Scientist: Which surface of the target does this binder cover?

Colleague: A mostly helical patch, with a short loop, on the phosphate-specific transport system accessory protein PhoU from a candidate division WOR-3 bacterium. The structures and binding effects here are all model predictions, not experimental findings.

Scientist: The target sequence is: MLEDKIKELNTEILEYHAHVSNMFKQSIEGLLTRNPDLLKKVIEKDEPYANEKENLIDELCLDFIALYSPKAKILRTVTMILKMNNDLERVGDHATNIAQSALTLINYPEIKELYALISIMASKTLEMLRESLEAYMKEDITLATSVLKKDDDIDRLNQEIVKKSTSLCSQQLINPEMLIEFTSVSSNIERVADHATNLAEDVIYAVSGKIYRHGHFKDNLDTSP

The starting design, a 63-residue minibinder, is: DEEKEEEAEALAIIMYLILKKMKRNPKNSSYYKKIFYEIFEQLEKIIGDEDKAFEKLYKIIKQ

Structure prediction before any mutation:
Amino acid sequence: MLEDKIKELNTEILEYHAHVSNMFKQSIEGLLTRNPDLLKKVIEKDEPYANEKENLIDELCLDFIALYSPKAKILRTVTMILKMNNDLERVGDHATNIAQSALTLINYPEIKELYALISIMASKTLEMLRESLEAYMKEDITLATSVLKKDDDIDRLNQEIVKKSTSLCSQQLINPEMLIEFTSVSSNIERVADHATNLAEDVIYAVSGKIYRHGHFKDNLDTSP
Amino acid sequence: DEEKEEEAEALAIIMYLILKKMKRNPKNSSYYKKIFYEIFEQLEKIIGDEDKAFEKLYKIIKQ
Repeated sequence: MLEDKIKELNTEILEYHAHVSNMFKQSIEGLLTRNPDLLKKVIEKDEPYANEKENLIDELCLDFIALYSPKAKILRTVTMILKMNNDLERVGDHATNIAQSALTLINYPEIKELYALISIMASKTLEMLRESLEAYMKEDITLATSVLKKDDDIDRLNQEIVKKSTSLCSQQLINPEMLIEFTSVSSNIERVADHATNLAEDVIYAVSGKIYRHGHFKDNLDTSP
Repeated sequence: DEEKEEEAEALAIIMYLILKKMKRNPKNSSYYKKIFYEIFEQLEKIIGDEDKAFEKLYKIIKQ
């Protein structure tokens, strides 16, 4: 019974992760291919579904904790799923924001250099989301730690897009609305990457807590590189 | 013991998440409130003292 419930929770969080990752992917694809129908689908169909999934997973986790009073490893697992649910909802929100900005941007001429930078930034961010889920499934601290290190690349790309957009606007090569929307897209991508690092941190916490508490592992919080 | 401390911390974190969810989802407020108090009861049983259970939660909220 408890094992079946945990299996259900894991199935639901995996499906939710896939849904919001696809929302993010399609919001970027809709921008880069200038496809308003794809962008509207993210906003009008995928976002309401993501909200329904979030509520379902919350209820499953909270009802489980209230009904069964789980201890130790089971409680840690359900707590982690609940924390992941919160981060995934934010990924969905940011994907929706990207789609909304993209609906405005595709009415303007394509700015090839900014589109190229956004494409690179989004590709790296999607990789971080994928790797954070893989680290969760495999309980892989090494992979989770590598996700944390990749955030520096995302921060650098965000800064580059903001700087380039600002420069283009000051040269009157894009208007202020375009500047706002390009920087909004970049900021929302960076926020998705932040949430991927939160997922990776949750994996490290869950695995380290188990190892630290009972493993008699020589882990004194100081690990050599 | 160490296991009980970890469980108390996890329950307190969950209660904090419930408070945040109530702010964002007013329609579900009665459900979240019910679950909040049921989880607090679990926290109190682990800690063995109601005031210390509140203190644990308060520390998480204040951070």

Each mutant is built on the best design so far, the reference, and compared with it. What happens with L17G in the binder's first helix and Y31E in its second?

Colleague: The mutant is less likely to bind, by the model, so the start remains the reference. Neither design has a reliable placement on the target, so contacts can't explain the result. Glycine tends to destabilize helices, and glutamate replaces an aromatic ring with a charge; either could contribute.

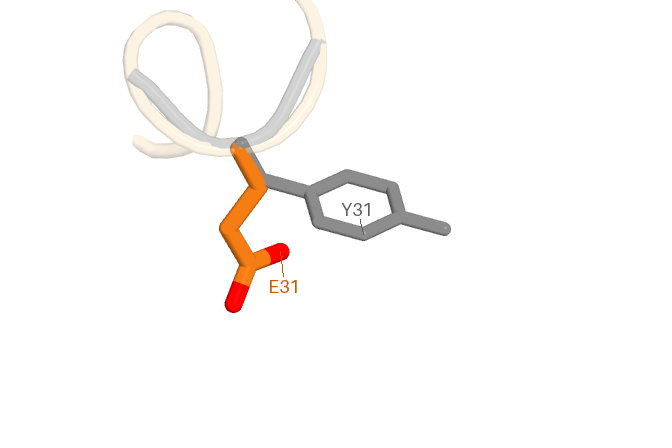
Y31E, with the old binder laid onto the new pose and no target residue near enough to draw; close-ups show old side chains in gray, new ones in orange and target residues in blue. Here and below, any dashes link polar atoms that lie close in one sampled model; the discussion ignores those that don't recur across predictions.

Scientist: What about E7V and K21I, both in the first helix?

Colleague: By the model, this pair also makes binding less likely, and it is dropped. Both substitutions exchange a charged side chain for a branched hydrophobic one. The binder's position is still uncertain, so I can't tie the loss to any contact.

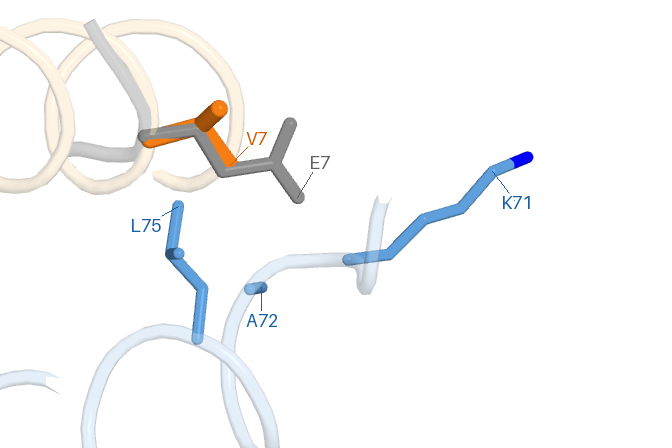
E7V, with target Lys71, Ala72 and Leu75.

Scientist: And E9Y alone, in the same helix?

Colleague: This mutant is more likely to bind, by the model, and becomes the reference. The binder now takes a well-defined position, yet its new Tyr9 only grazes target Arg213, which hardly explains the gain. Removing a charge from a very acidic stretch of the binder may help the helix, but that is an inference.

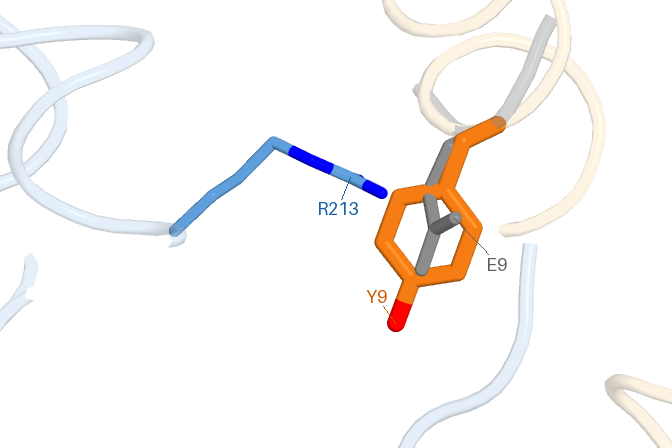
E9Y, with target Arg213.

Scientist: What does E6Q do, about a turn earlier?

Colleague: It leaves the binder less likely to bind, in the model's view, so Glu6 stays. In the reference, that glutamate forms a salt bridge with target Arg76. Glutamine is similar in size but neutral, and with it the binder has no dependable placement. Since nothing else changes, the negative charge probably matters here.

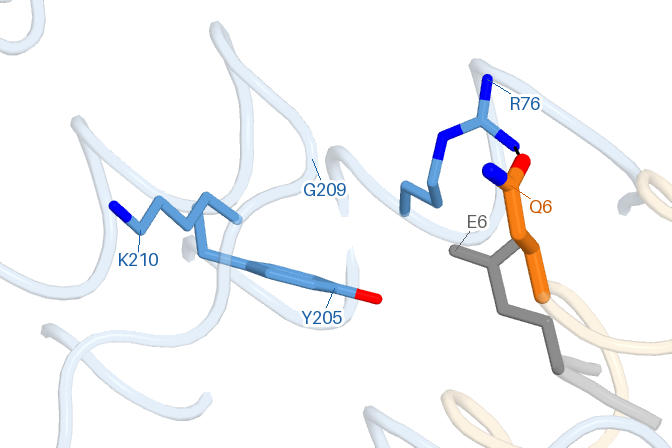
E6Q, with target Arg76, Tyr205, Gly209 and Lys210.

Scientist: How about E3M in the first helix with E38L in the second?

Colleague: The model finds binding about as likely as before, and neither is kept. Binder Met3 rests against target Ala72, which Glu3 only brushes, while Leu38 lies against target Ala66 just as Glu38 does. Elsewhere, binder Leu17 loses its contact with target Leu82, and binder Arg24 is no longer near the like charge of target Arg90. Small gains and losses may cancel.

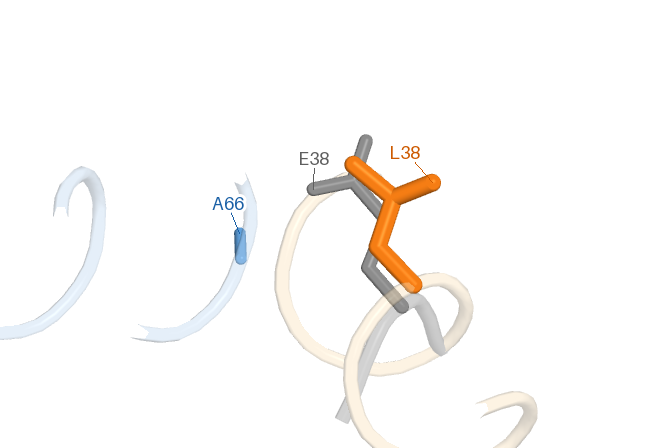
E38L, with target Ala66.

Scientist: Take I46V in the second helix and K59D in the third.

Colleague: That mutant is less likely to bind, by the model, and the reference stands. Beforehand, binder Ile46 just reaches target Lys71, and Lys59 has no consistent partner; afterward, the whole placement is uncertain. Such sparse contacts explain little. Valine and aspartate are both poorer helix formers than the residues they replace, so the cost may lie in the binder's own fold.

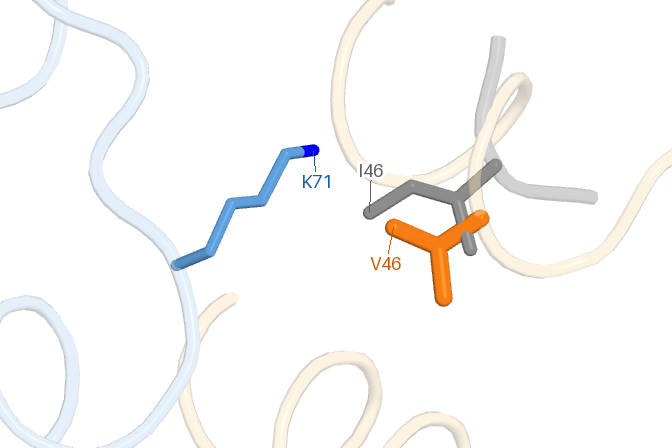
I46V, with target Lys71.

Scientist: What comes of Y31F and Q42H, both in the second helix?

Colleague: Binding becomes far less likely, according to the model, and both are discarded. Binder Tyr31 lies against target Glu59 and Asp63 and hydrogen-bonds to Asp63. Binder Gln42 hydrogen-bonds to the backbone of target Ile65 and to Ser69 in the target's loop. The mutant no longer settles into a reliable position. Phenylalanine lacks tyrosine's hydroxyl, and histidine has a different reach from glutamine, so lost hydrogen bonds are a plausible cause, though the two effects can't be separated.

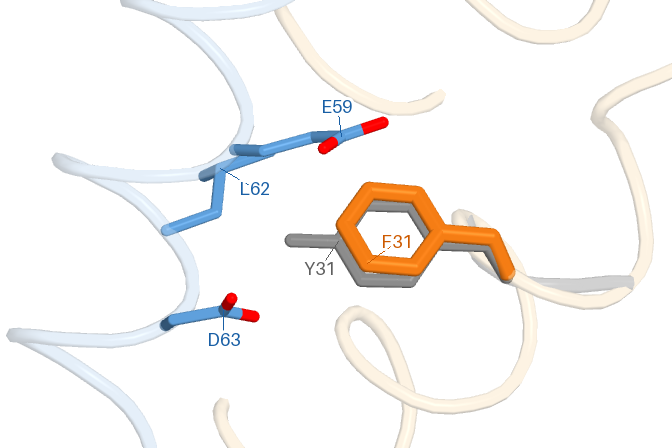
Y31F, with the mutant laid onto the earlier design's pose beside target Glu59, Leu62 and Asp63.

Scientist: And E2A with L17H, in the first helix?

Colleague: This one is far more likely to bind, by the model, and both substitutions enter the reference. Binder position 2 has no lasting contact either way. Leu17 sits against target Leu82 and Lys83, whereas His17 meets target Asp58 and hydrogen-bonds to it.

The binder also shifts. Its Lys21 gains a hydrogen bond to target Asn55, and its Ile35 reaches target Ala66. Its Ile14 leaves target Thr79, and its Arg24 loses both a salt bridge with target Glu89 and an unfavorable approach to Arg90. A polar partner for Asp58 is an appealing explanation, but Ala2 could also help by favoring the helix.

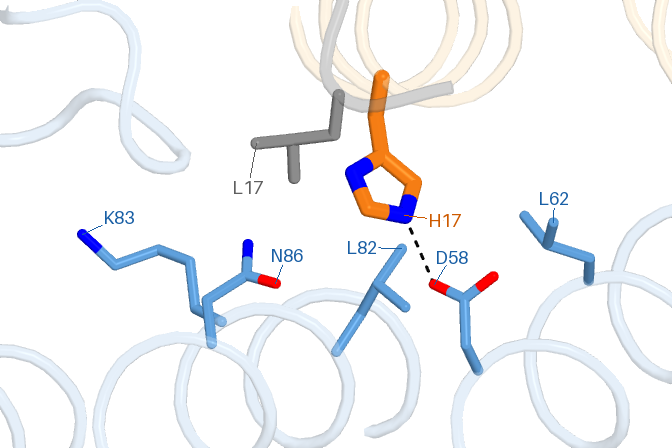
L17H, with target Asp58, Leu62, Leu82, Lys83 and Asn86.

Scientist: What about K21H in the first helix and Y31H in the second?

Colleague: The model makes this mutant far less likely to bind, so it is set aside. Binder Lys21 forms salt bridges with target Glu54 and Asp58, besides its hydrogen bond to Asn55. His21 merely lies against Asn55, Asp58, Glu59 and Leu62. Binder His31 keeps the hydrogen bond to target Asp63, but loses tyrosine's packing and its bond to the Glu59 backbone.

The binder moves, gaining some contacts, including a salt bridge from its Arg24 to target Glu54, while its Glu3 and Glu7 lose contacts around target Lys71 and Ala72. Histidine, shorter and mostly neutral, may be a poor substitute at either position.

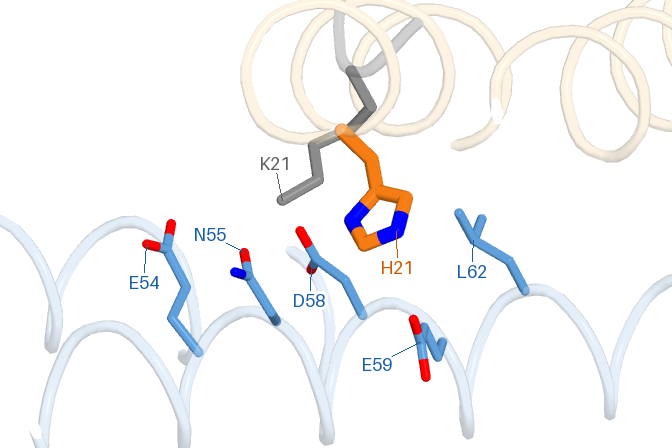
K21H, with target Glu54, Asn55, Asp58, Glu59 and Leu62.

Scientist: Suppose the pair is R24N in the first helix and Y31R in the second.

Colleague: Again the mutant is far less likely to bind, by the model, and the reference is unchanged. Binder position 24 has no stable partner before or after. Arg31 forms salt bridges with target Glu59 and Asp63 in place of tyrosine's packing and hydrogen bonds, and binder His17 gains contact with target Leu62. Those contacts look reasonable, so they don't readily explain the drop. Perhaps charge pairing can't replace the ring's fit, or asparagine weakens the first helix.

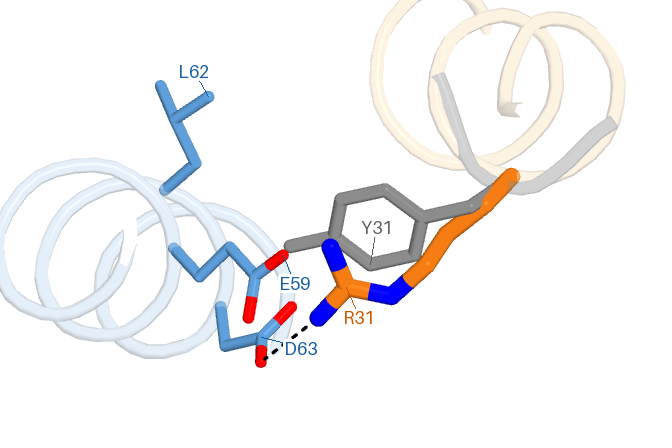
Y31R, with target Glu59, Leu62 and Asp63.

Scientist: How do I14V in the first helix and N28K in the following loop fare?

Colleague: Together they make binding more likely, by the model, and are carried forward. Binder Val14 touches target Ile65 and Leu82, as isoleucine does. Binder Asn28 only skims target Glu59, while the longer, positive Lys28 forms a salt bridge with it. The gain comes despite binder Lys21 losing its bond to target Asn55, Tyr31 losing its bond to the target's Glu59 backbone, and Arg24 nearing target Arg90 again. The new salt bridge may contribute, though neither substitution appears alone.

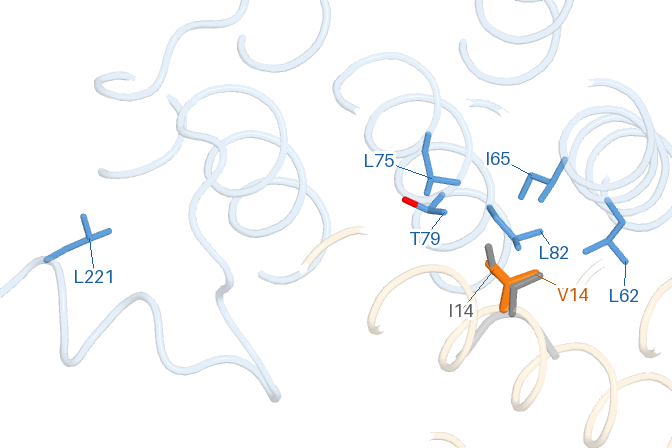
I14V, with target Leu62, Ile65, Leu75, Thr79, Leu82 and Leu221.

Scientist: What happens with H17T in the first helix and K28N in the loop?

Colleague: By the model, the mutant is far less likely to bind, so His17 and Lys28 stay. Binder Thr17 still touches target Leu82 but lacks histidine's hydrogen bond to Asp58, and Asn28 gives up the salt bridge with target Glu59. New contacts appear, from binder Ala10, Ile13 and Arg24 to target Thr79, Lys83 and Glu89 respectively. They apparently can't make up for the lost links to the acidic patch.

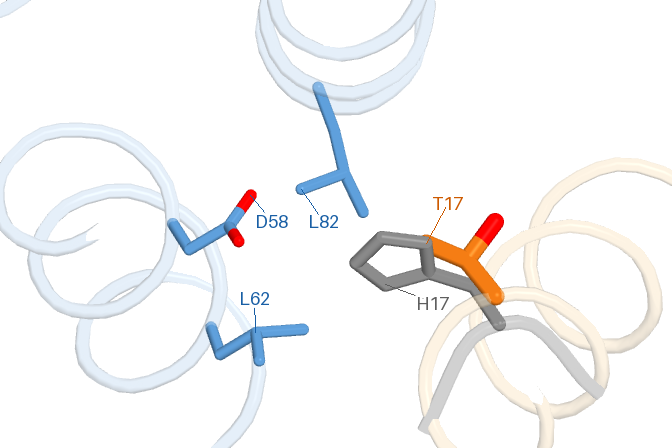
H17T, with target Asp58, Leu62 and Leu82.

Scientist: And I18V by itself, in the first helix?

Colleague: It is about as likely to bind as the reference, by the model, and isn't adopted. Both side chains rest on target Leu62, so one methyl group seems dispensable. Binder Ile35 loses its contact with target Ala66, while binder Arg24 moves clear of target Arg90, and these changes may offset each other.

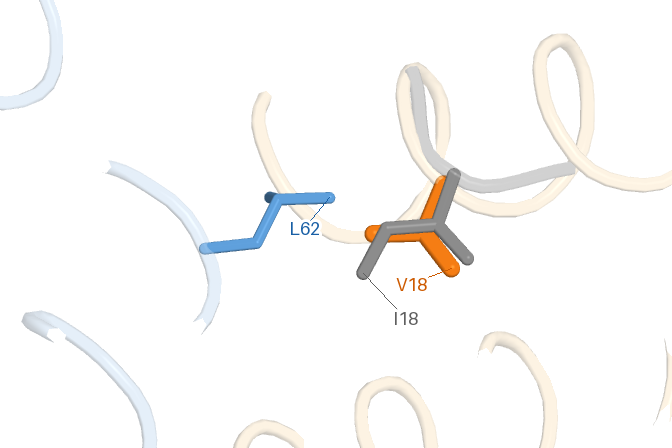
I18V, with target Leu62.

Scientist: What about I18L at that position, with Q63H at the binder's C-terminus?

Colleague: The model rates this mutant less likely to bind, and the reference holds. Binder Leu18 still meets target Leu62, and binder position 63 has no persistent contact in either form. Binder Lys21, however, stops packing against target Asp58. Leucine's different branching might disturb that neighbor, but an effect of His63 can't be excluded.

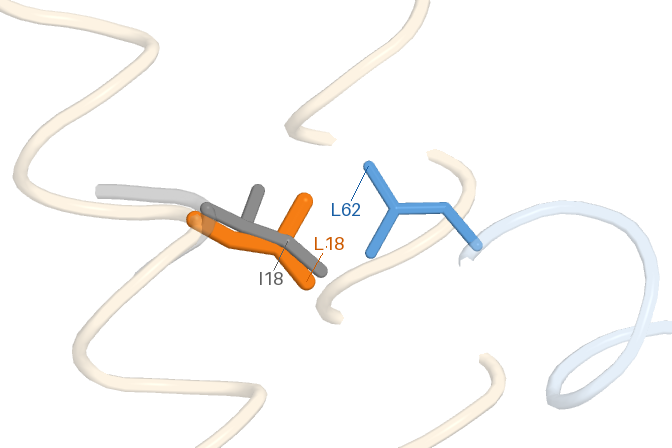
I18L, with target Leu62.

Scientist: And A10L with Y16K, both in the first helix?

Colleague: That mutant is more likely to bind, by the model, and becomes the reference. Binder Ala10 touches only target Leu75, whereas Leu10 extends across Leu75, Arg76 and Thr79. Neither tyrosine nor lysine at binder position 16 engages the target consistently. Leucine plausibly fills space that alanine leaves open, though Lys16 could help indirectly.

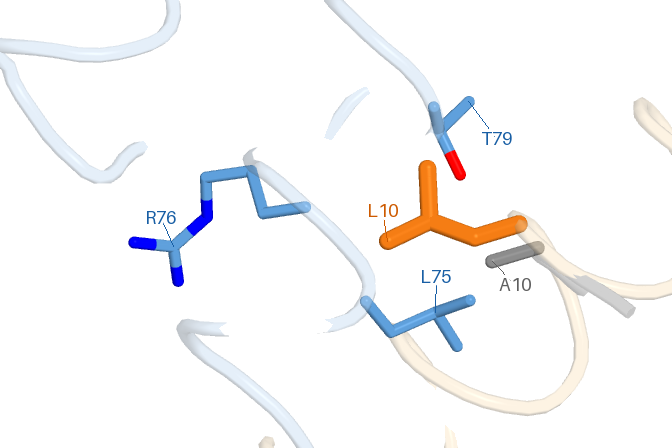
A10L, with target Leu75, Arg76 and Thr79.

Scientist: Which design is best overall?

Colleague: That one, carrying E2A, E9Y, A10L, I14V, Y16K, L17H and N28K. By the model, it is far more likely to bind than the start, and its interface is predicted with confidence. Its sequence is: DAEKEEEAYLLAIVMKHILKKMKRNPKKSSYYKKIFYEIFEQLEKIIGDEDKAFEKLYKIIKQ

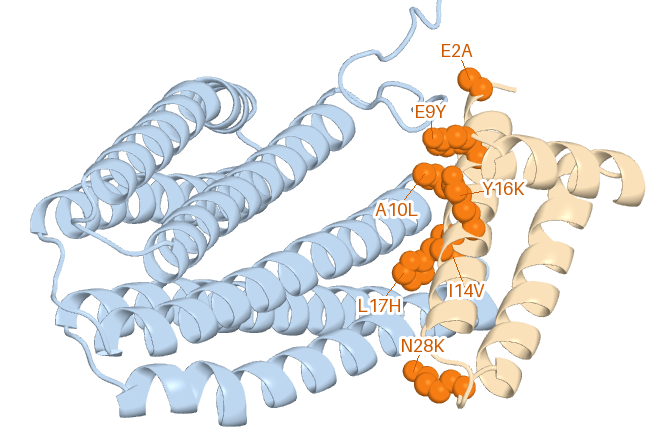
The whole final complex, with the target in pale blue, the binder in pale orange and side chains that differ from the start as orange spheres.

Scientist: So what does this target want from a binder?

Colleague: The predictions favor two helices presenting a hydrophobic center with polar and charged edges. In the center, binder Leu10, Leu11, Val14, Ile18, Ile35 and Ile39 cover target Leu62, Ile65, Ala66, Leu75, Thr79 and Leu82. Leucine appears to suit position 10, and either isoleucine or valine serves at 18.

Along the target's acidic helix, they favor positive charges and hydrogen-bond donors: binder Lys21 for Glu54, Lys28 for Glu59, His17 and Tyr32 for Asp58, and Tyr31 for Asp63. In the final design, His17 also bonds to target Asn86. Toward the other end, they favor a negative charge at binder position 6 for target Arg76, with binder Glu7 bonding to the backbone of target Ala72, and binder Gln42 to target Ser69 and the nearby backbone.

The predictions argue against neutralizing Glu6. They also disfavor every mutant that replaces binder Tyr31, His17, Lys21, Lys28, Glu7 or Gln42, although each of those carries a second substitution that may share the blame. Finally, avoid judging a substitution by charge alone: the Arg31 mutant gains salt bridges and is still predicted to be far less likely to bind.